The target is a DUF4160 domain-containing protein.

Target sequence: MPTIRGFEKKKGFRFFFTSHDRGEEPHIHAEGSGGIMKVLLKDLSVEYSRGLTYSEERKILEIVERNRGFFIEEWRKFFKEK

Starting antibody Fv, numbered sequentially along each chain: VH: QVQLQESGPGLVKPSETLSLTCTVSGGSISSSLYNLGWIRQPPGKGLEWIGSIYSSGDTDYNPSLKSRVTISVDTSKNQFSLKMNSMTAADTAVYYCARRGFDRSRETGRLQYISFAYWGQGTLVTVSS VL: QSALTQPPSVSGAPGQRVAISCTGSSANIGAGNAVHWYQQLPRTAPKLLIYGDSNRLSGVPDRFSGSQSGTSASLVITGLQPEDEADYFCQSLDLSEPVHVFGTGTKVTVL

This is the structural model for those sequences.
Amino acid sequence: MPTIRGFEKKKGFRFFFTSHDRGEEPHIHAEGSGGIMKVLLKDLSVEYSRGLTYSEERKILEIVERNRGFFIEEWRKFFKEK
Amino acid sequence: QVQLQESGPGLVKPSETLSLTCTVSGGSISSSLYNLGWIRQPPGKGLEWIGSIYSSGDTDYNPSLKSRVTISVDTSKNQFSLKMNSMTAADTAVYYCARRGFDRSRETGRLQYISFAYWGQGTLVTVSS
Amino acid sequence: QSALTQPPSVSGAPGQRVAISCTGSSANIGAGNAVHWYQQLPRTAPKLLIYGDSNRLSGVPDRFSGSQSGTSASLVITGLQPEDEADYFCQSLDLSEPVHVFGTGTKVTVL
């Protein structure tokens, strides 16, 4: 069973990653409004998005950008990476 | 097509407050321009990010300038503003407003961050007595 | 705040290859933050060329390429043309705060 690292809700969106993400490029999942999005932390590119409007996707990306350093550090702690 | 244009005084006296406005045309701020930044460049030198305002209304400022900078938006005028207190000769620079781009690839359908993709032409501000 | 370090100038003859380094730290490029590259012609605003280390904007010639390794990034121009004479800046985020840090700038001269 995967272990989930979830973060406090931001502007109605939940942010998380899971133990199944080990070995992948650092990224963050976001969910809300019945949709989900996967954002790569290196360049903020969207790996996939489902069920979100363009406005919602932009809001998520702005939140990820503002918290990018925090998410990268939390990823490194969780997966014990450098 | 969306365009950005800086306006404001070209000359400011030492210790006074700089007030600049970025006017957006070709699109509404409320629908398309969420990530406006102010960036400056002293003559013959490099670029310095001053601060940004996000679609959420949140602002982030360069820590070295934060105590004297305010960025705000006026959606009714389709404008963003920069105020910078306590100007000195070291603040003489070209001031740019710029917008960070997130765009959707026509070929893949994926949203991509493309950094500061849209810039105004810049306005020179000289701080002199 | 800290800037990303670039050589002040590089030069090459038309048709040659030049490379511009951008050296950061563990807090920015070394943290996995993407590097963006801008061209600035005299008396004009910067123009975004490369985003996310290596992605060219539409209309940017394929003789421009970017790469990143460790705490550094590089912009390479092959087949150097007279119109490539300009200042070039790199840019990334810094982990310590949500700060956009720019490089010190490199003047490219076409001989």

All structures and binding effects here come from computation, with no measurements behind them.

## Trial 1

Q: Light-chain P98 in CDR-L3 grazes target R66. How does P98->A compare with the reference, the best design so far?

A: It comes out behind in the prediction, with no reliable binding pose. So faint a contact explains little; proline's rigidity may help shape the loop.

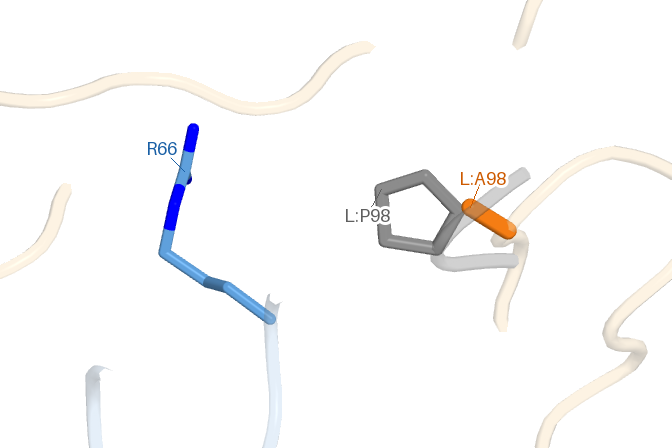
Light-chain P98->A near target R66, with the old side chain gray, the new one orange and target residues blue. Only one of the repeated predictions is pictured each time, with dashes for its possible hydrogen bonds; the text goes by what most predictions agree on, which may be fewer bonds.

## Trial 2

Q: Heavy-chain T59 in CDR-H2 brushes target R66, and light-chain G32 in CDR-L1 makes a backbone hydrogen bond to target R68. What follows from heavy-chain T59->F + light-chain G32->Y?

A: Predicted affinity rises, and this becomes the reference. F59 gains a backbone hydrogen bond to R66, while Y32 keeps the R68 bond and packs against target P26. Either gain could be responsible.

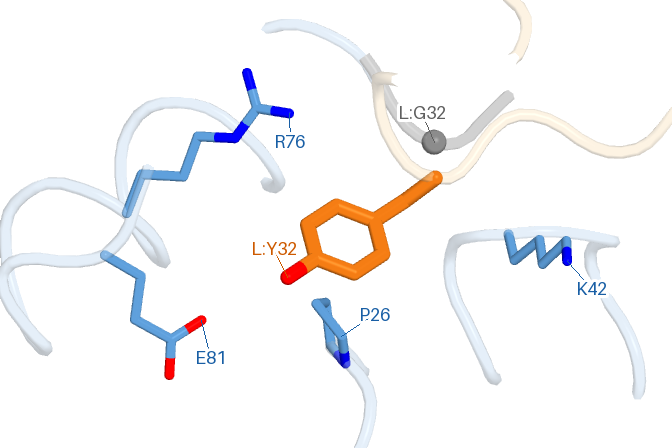
Light-chain G32->Y with target P26, K42, R76 and E81.

## Trial 3

Q: Heavy-chain Y113 in CDR-H3 pairs backbones with target L44 and packs against L44, L61 and E65. Light-chain Y32 contacts target P26 and R68. What about heavy-chain Y113->F + light-chain Y32->E?

A: The pair is predicted to be tolerated, with no real gain, so the reference stays. F113 leaves L44 but lies against target L61, E62 and E65; E32 keeps only its backbone bond to R68. Neither the Y113 hydroxyl nor the Y32 ring seems essential.

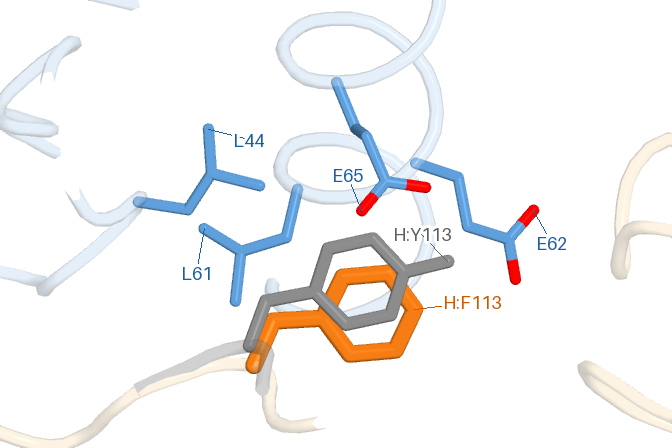
Heavy-chain Y113->F with target L44, L61, E62 and E65.

## Trial 4

Q: Heavy-chain R110 in CDR-H3 lies along target S45, V46 and E47, forming a salt bridge with E47. Light-chain H100 in CDR-L3 skims target E65. How does heavy-chain R110->V + light-chain H100->Y fare?

A: It is far less likely to bind, by the model, and has no dependable pose. Valine lacks arginine's reach and charge, though the bulkier Y100 may also contribute.

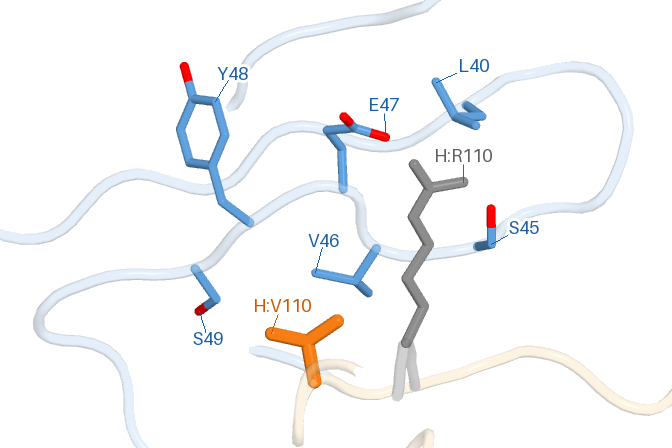
Heavy-chain R110->V, overlaid on the reference pose, with target L40 and S45 through S49.

## Trial 5

Q: Heavy-chain D58 in CDR-H2 rests against target R66. Light-chain N33 in CDR-L1 packs against and hydrogen-bonds to target R68. What does heavy-chain D58->N + light-chain N33->V do?

A: Predicted affinity falls sharply, and the pose becomes uncertain. Removing a negative charge beside one arginine or a hydrogen-bonding side chain beside the other could account for it.

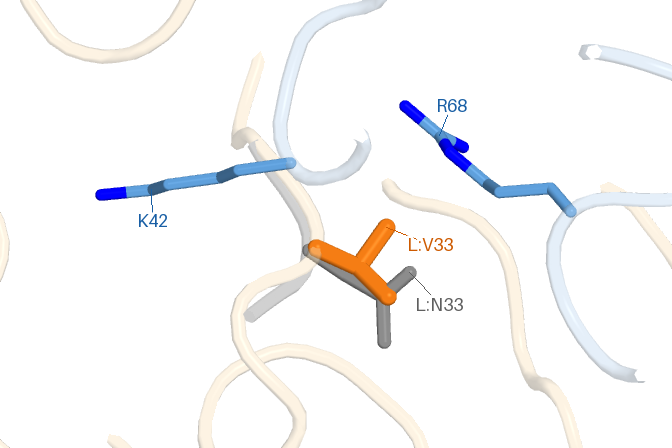
Light-chain N33->V with target K42 and R68.

## Trial 6

Q: Heavy-chain Y34 in CDR-H1 packs against and hydrogen-bonds to target R58. What is the effect of Y34->E?

A: It is predicted to be tolerated, and the reference is unchanged. E34 only grazes target E62, and some polar contacts elsewhere disappear, including the salt bridge from heavy-chain R110 to target E47. That bridge and the Y34 ring both appear dispensable.

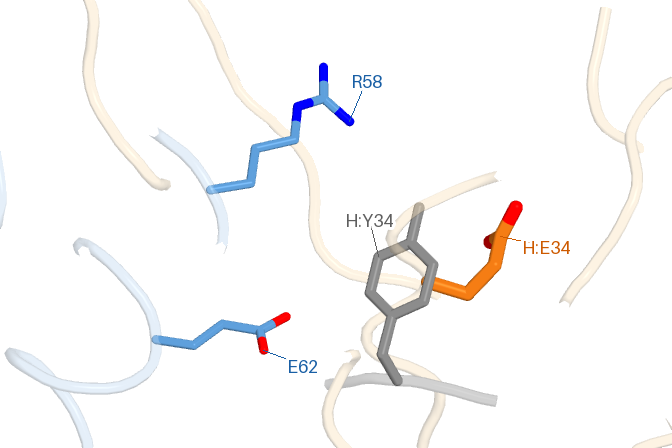
Heavy-chain Y34->E with target R58 and E62.

## Trial 7

Q: Heavy-chain D58 sits against target R66. What happens with D58->Y alone?

A: The variant is expected to be a weaker binder and lacks a trustworthy pose. A small acidic side chain probably suits this arginine better than a large neutral ring.

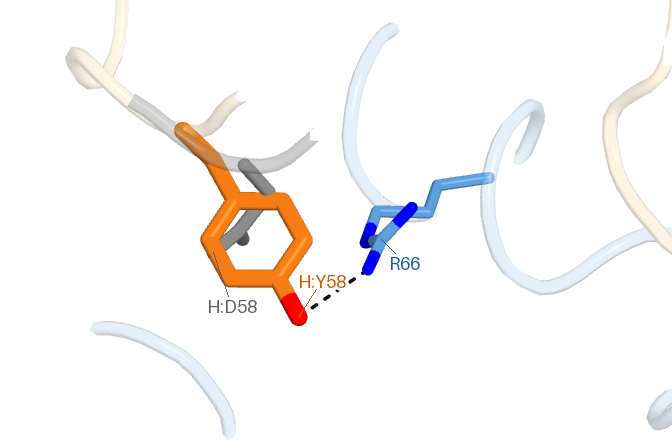
Heavy-chain D58->Y beside target R66.

## Trial 8

Q: Heavy-chain Y34 hydrogen-bonds to target R58, as light-chain N33 does to target R68. How does heavy-chain Y34->R + light-chain N33->K compare?

A: It comes out far behind in the prediction, without a settled pose. Each substitution puts a positive charge near a target arginine, so repulsion at either site is plausible.

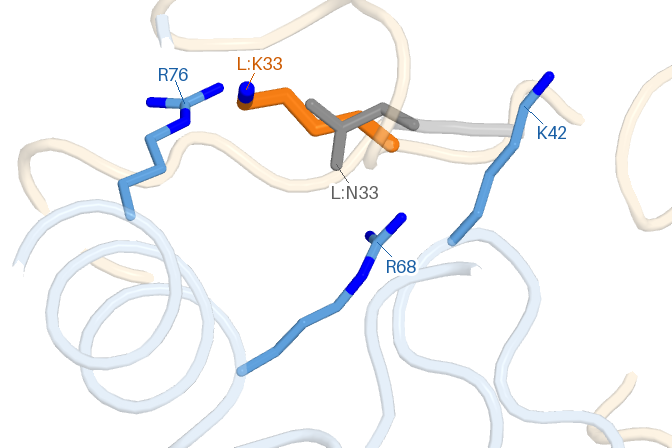
Light-chain N33->K with target K42, R68 and R76.

## Trial 9

Q: Heavy-chain Y54 in CDR-H2 packs against target E62 and R66, and heavy-chain L111 in CDR-H3 pairs backbones with target V46. What comes of Y54->E + L111->T?

A: The pair is predicted to be severely damaging, and no reliable pose emerges. Glutamate gives up the ring and may repel E62. Threonine could still make the backbone bond but offers less hydrophobic surface. Their shares cannot be separated.

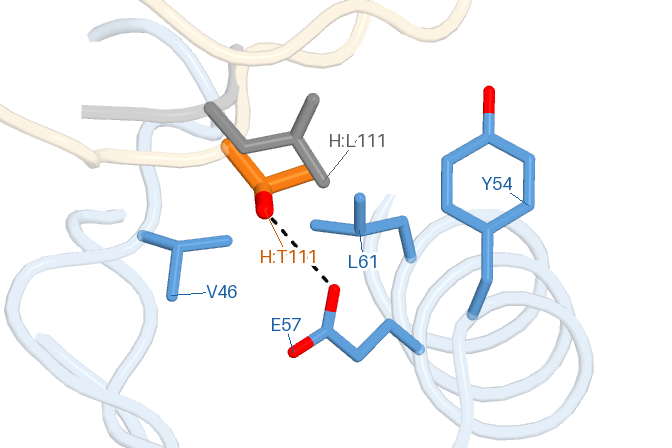
Heavy-chain L111->T with target V46, Y54, E57 and L61.

## Trial 10

Q: Heavy-chain N35 in CDR-H1 lightly touches target E62, while heavy-chain Y54 lies against target E62 and R66. What does N35->Y + Y54->K bring?

A: It is expected to be a much weaker binder, with its pose unresolved. Lysine loses the ring's flat surface and may repel R66, while Y35 could crowd the interface.

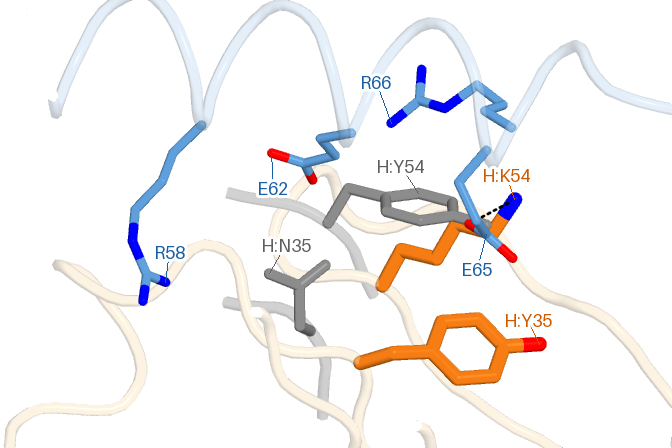
Heavy-chain N35->Y + Y54->K with target R58, E62, E65 and R66.

## Trial 11

Q: Light-chain Y32 packs against target P26, with its backbone bonded to target R68. How does Y32->T fare?

A: It is predicted to be advantageous and becomes the reference. T32 keeps the R68 bond and packs against target I72 instead of P26. Light-chain L93 gains a backbone bond to R68, though a few contacts elsewhere lapse. The compact side chain may let the light chain settle better against this target helix.

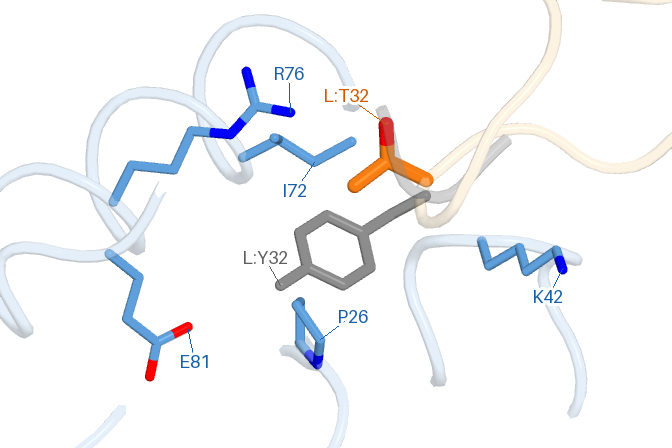
Light-chain Y32->T with target P26, K42, I72, R76 and E81.

## Trial 12

Q: In CDR-L3, light-chain L93 packs against target E65 and makes a backbone bond to target R68; light-chain D94 has no lasting target contact. What follows from L93->E + D94->G?

A: The variant is more likely to bind, by the model, and takes over as the reference. E93 and G94 both bond to R68 through their backbones. Light-chain T32 gains a hydrogen bond to target R76, heavy-chain L111 packs against target L61, and heavy-chain Y54 shifts from target E62 to E65. Glycine's flexibility may help the loop fit, but neither substitution is tested alone.

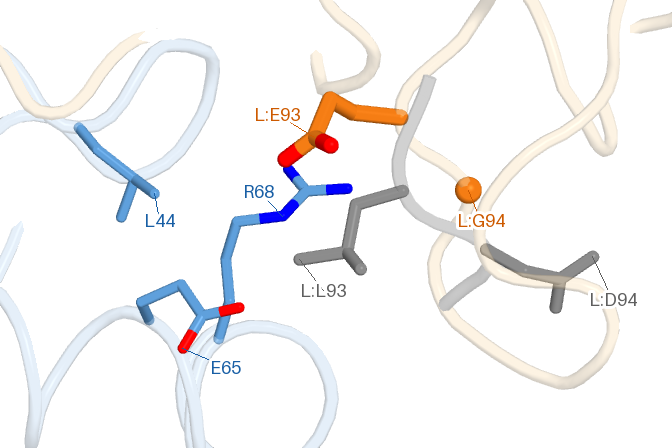
Light-chain L93->E + D94->G with target L44, E65 and R68.

## Trial 13

Q: In CDR-H2, heavy-chain Y54 packs against target E65 and R66, and heavy-chain S55 against target E62. What about Y54->D + S55->K?

A: Predicted affinity falls steeply, leaving no credible pose. Acidic and basic replacements for Y54 have now both appeared in damaging pairs, suggesting that the ring matters. K55 may also be too long for its site.

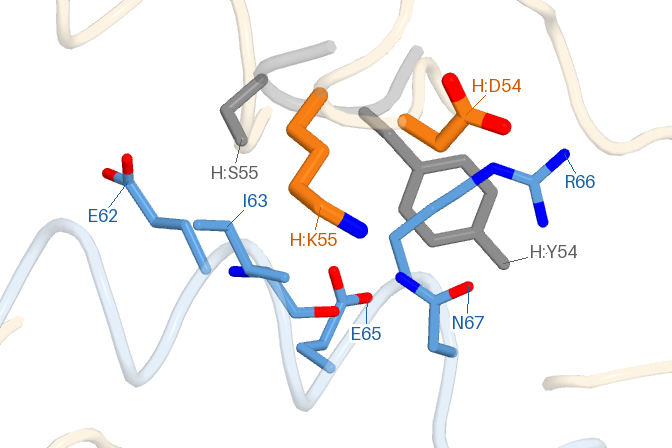
Heavy-chain Y54->D + S55->K, overlaid on the reference pose, with target E62, I63, E65, R66 and N67.

## Trial 14

Q: Heavy-chain D58 now forms a salt bridge with target R66. Light-chain T32 packs against target I72 and hydrogen-bonds to R68 and R76. How does heavy-chain D58->V + light-chain T32->M compare?

A: It is much less likely to bind, by the model. V58 hardly reaches R66. M32 spreads over target P26, L41, K42 and I72 but loses the R76 bond, and light-chain E93 loses its bond to R68. The extra packing probably cannot make up for the lost polar interactions.

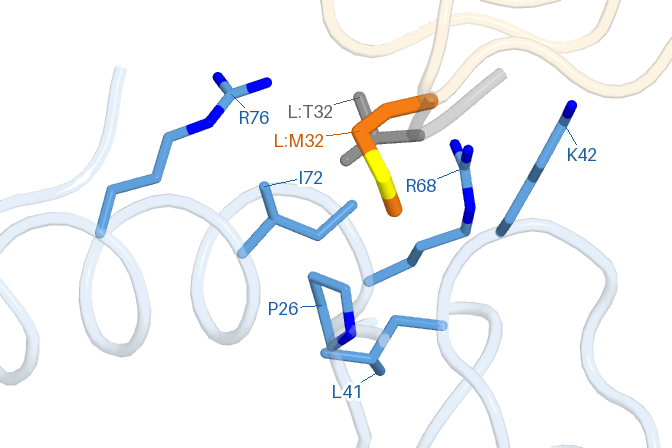
Light-chain T32->M with target P26, L41, K42, R68, I72 and R76.

## Trial 15

Q: In CDR-H3, heavy-chain F102 packs against target R58, L61 and E62, and heavy-chain R110 against target S45, V46 and E47. What does F102->Y + R110->K do?

A: The pair is predicted to be strongly damaging. Y102 loses E62, K110 retains only V46, and heavy-chain Y113 loses its backbone bond to target L44. Lysine keeps the charge, so arginine's shape may matter more, although the added hydroxyl on Y102 could also disturb the fit.

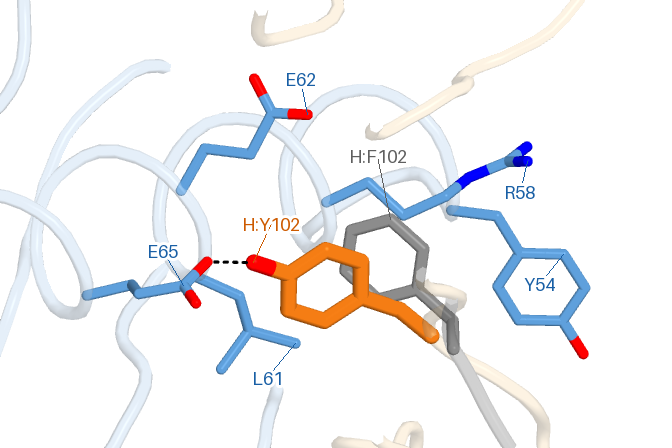
Heavy-chain F102->Y with target Y54, R58, L61, E62 and E65.

## Trial 16

Q: Heavy-chain Y113 pairs backbones with target L44 and packs against L44, L61 and E65. Light-chain L95 in CDR-L3 rests on target I72. What comes of heavy-chain Y113->K + light-chain L95->Q?

A: It comes out behind in the prediction. K113 gains a salt bridge with E65 but leaves L61. Q95 stays on I72 and hydrogen-bonds to target G69 and R76, while light-chain T32 and E93 lose their hydrogen bonds to the target. The new polar contacts seem a poor trade for those bonds and the hydrophobic packing.

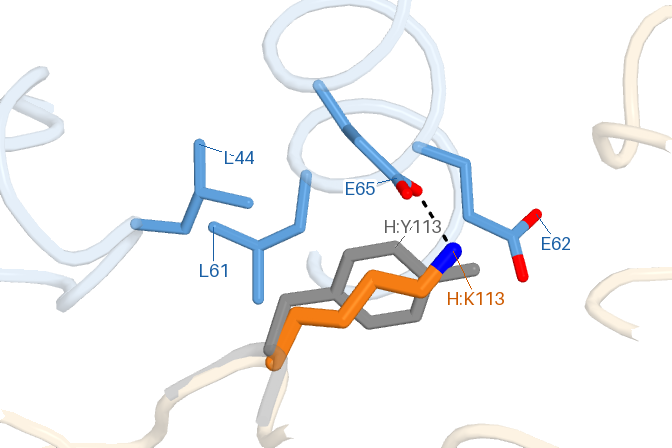
Heavy-chain Y113->K with target L44, L61, E62 and E65.

## What the predictions favor

The best design is that of trial 12, carrying heavy-chain T59->F + light-chain G32->T + light-chain L93->E + light-chain D94->G. It is expected to be a far stronger binder than the starting design, and its modelled pose is confident.

Final sequence: VH: QVQLQESGPGLVKPSETLSLTCTVSGGSISSSLYNLGWIRQPPGKGLEWIGSIYSSGDFDYNPSLKSRVTISVDTSKNQFSLKMNSMTAADTAVYYCARRGFDRSRETGRLQYISFAYWGQGTLVTVSS VL: QSALTQPPSVSGAPGQRVAISCTGSSANIGATNAVHWYQQLPRTAPKLLIYGDSNRLSGVPDRFSGSQSGTSASLVITGLQPEDEADYFCQSEGLSEPVHVFGTGTKVTVL

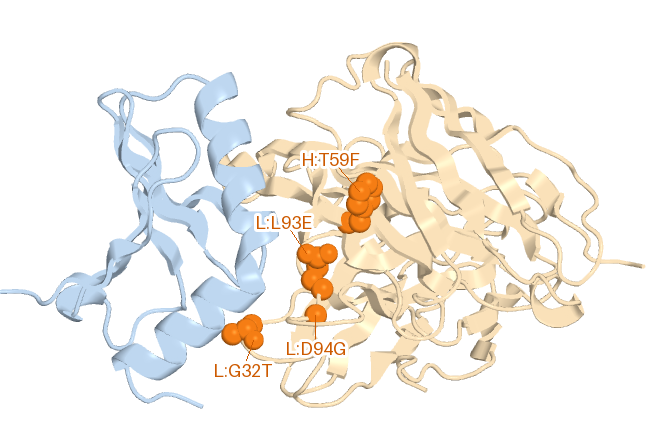
The whole final complex, with the target pale blue, the binder pale orange and side chains that differ from the start as orange spheres.

The predictions favor a CDR-H3 that pairs backbones with the target's L44 to V46 strand and covers target L61 with hydrophobic side chains. That means keeping heavy-chain F102 and L111, an aromatic ring at 113, and R110 along the strand. Target E65 and R66 suit heavy-chain R100 and D58 as their respective salt-bridge partners, with the ring of heavy-chain Y54 across both.

Target R68 is best met by backbone hydrogen bonds from light-chain T32, E93 and G94. The small, polar T32 also reaches target I72 and R76, light-chain L95 adds hydrophobic cover on I72, and light-chain D53 balances target K42.

The predictions argue against removing the acid at heavy-chain 58, replacing heavy-chain Y54 with a charged residue, or placing positive charges beside the target's arginines. Much of this evidence comes from paired substitutions, so the role of any single position remains an inference.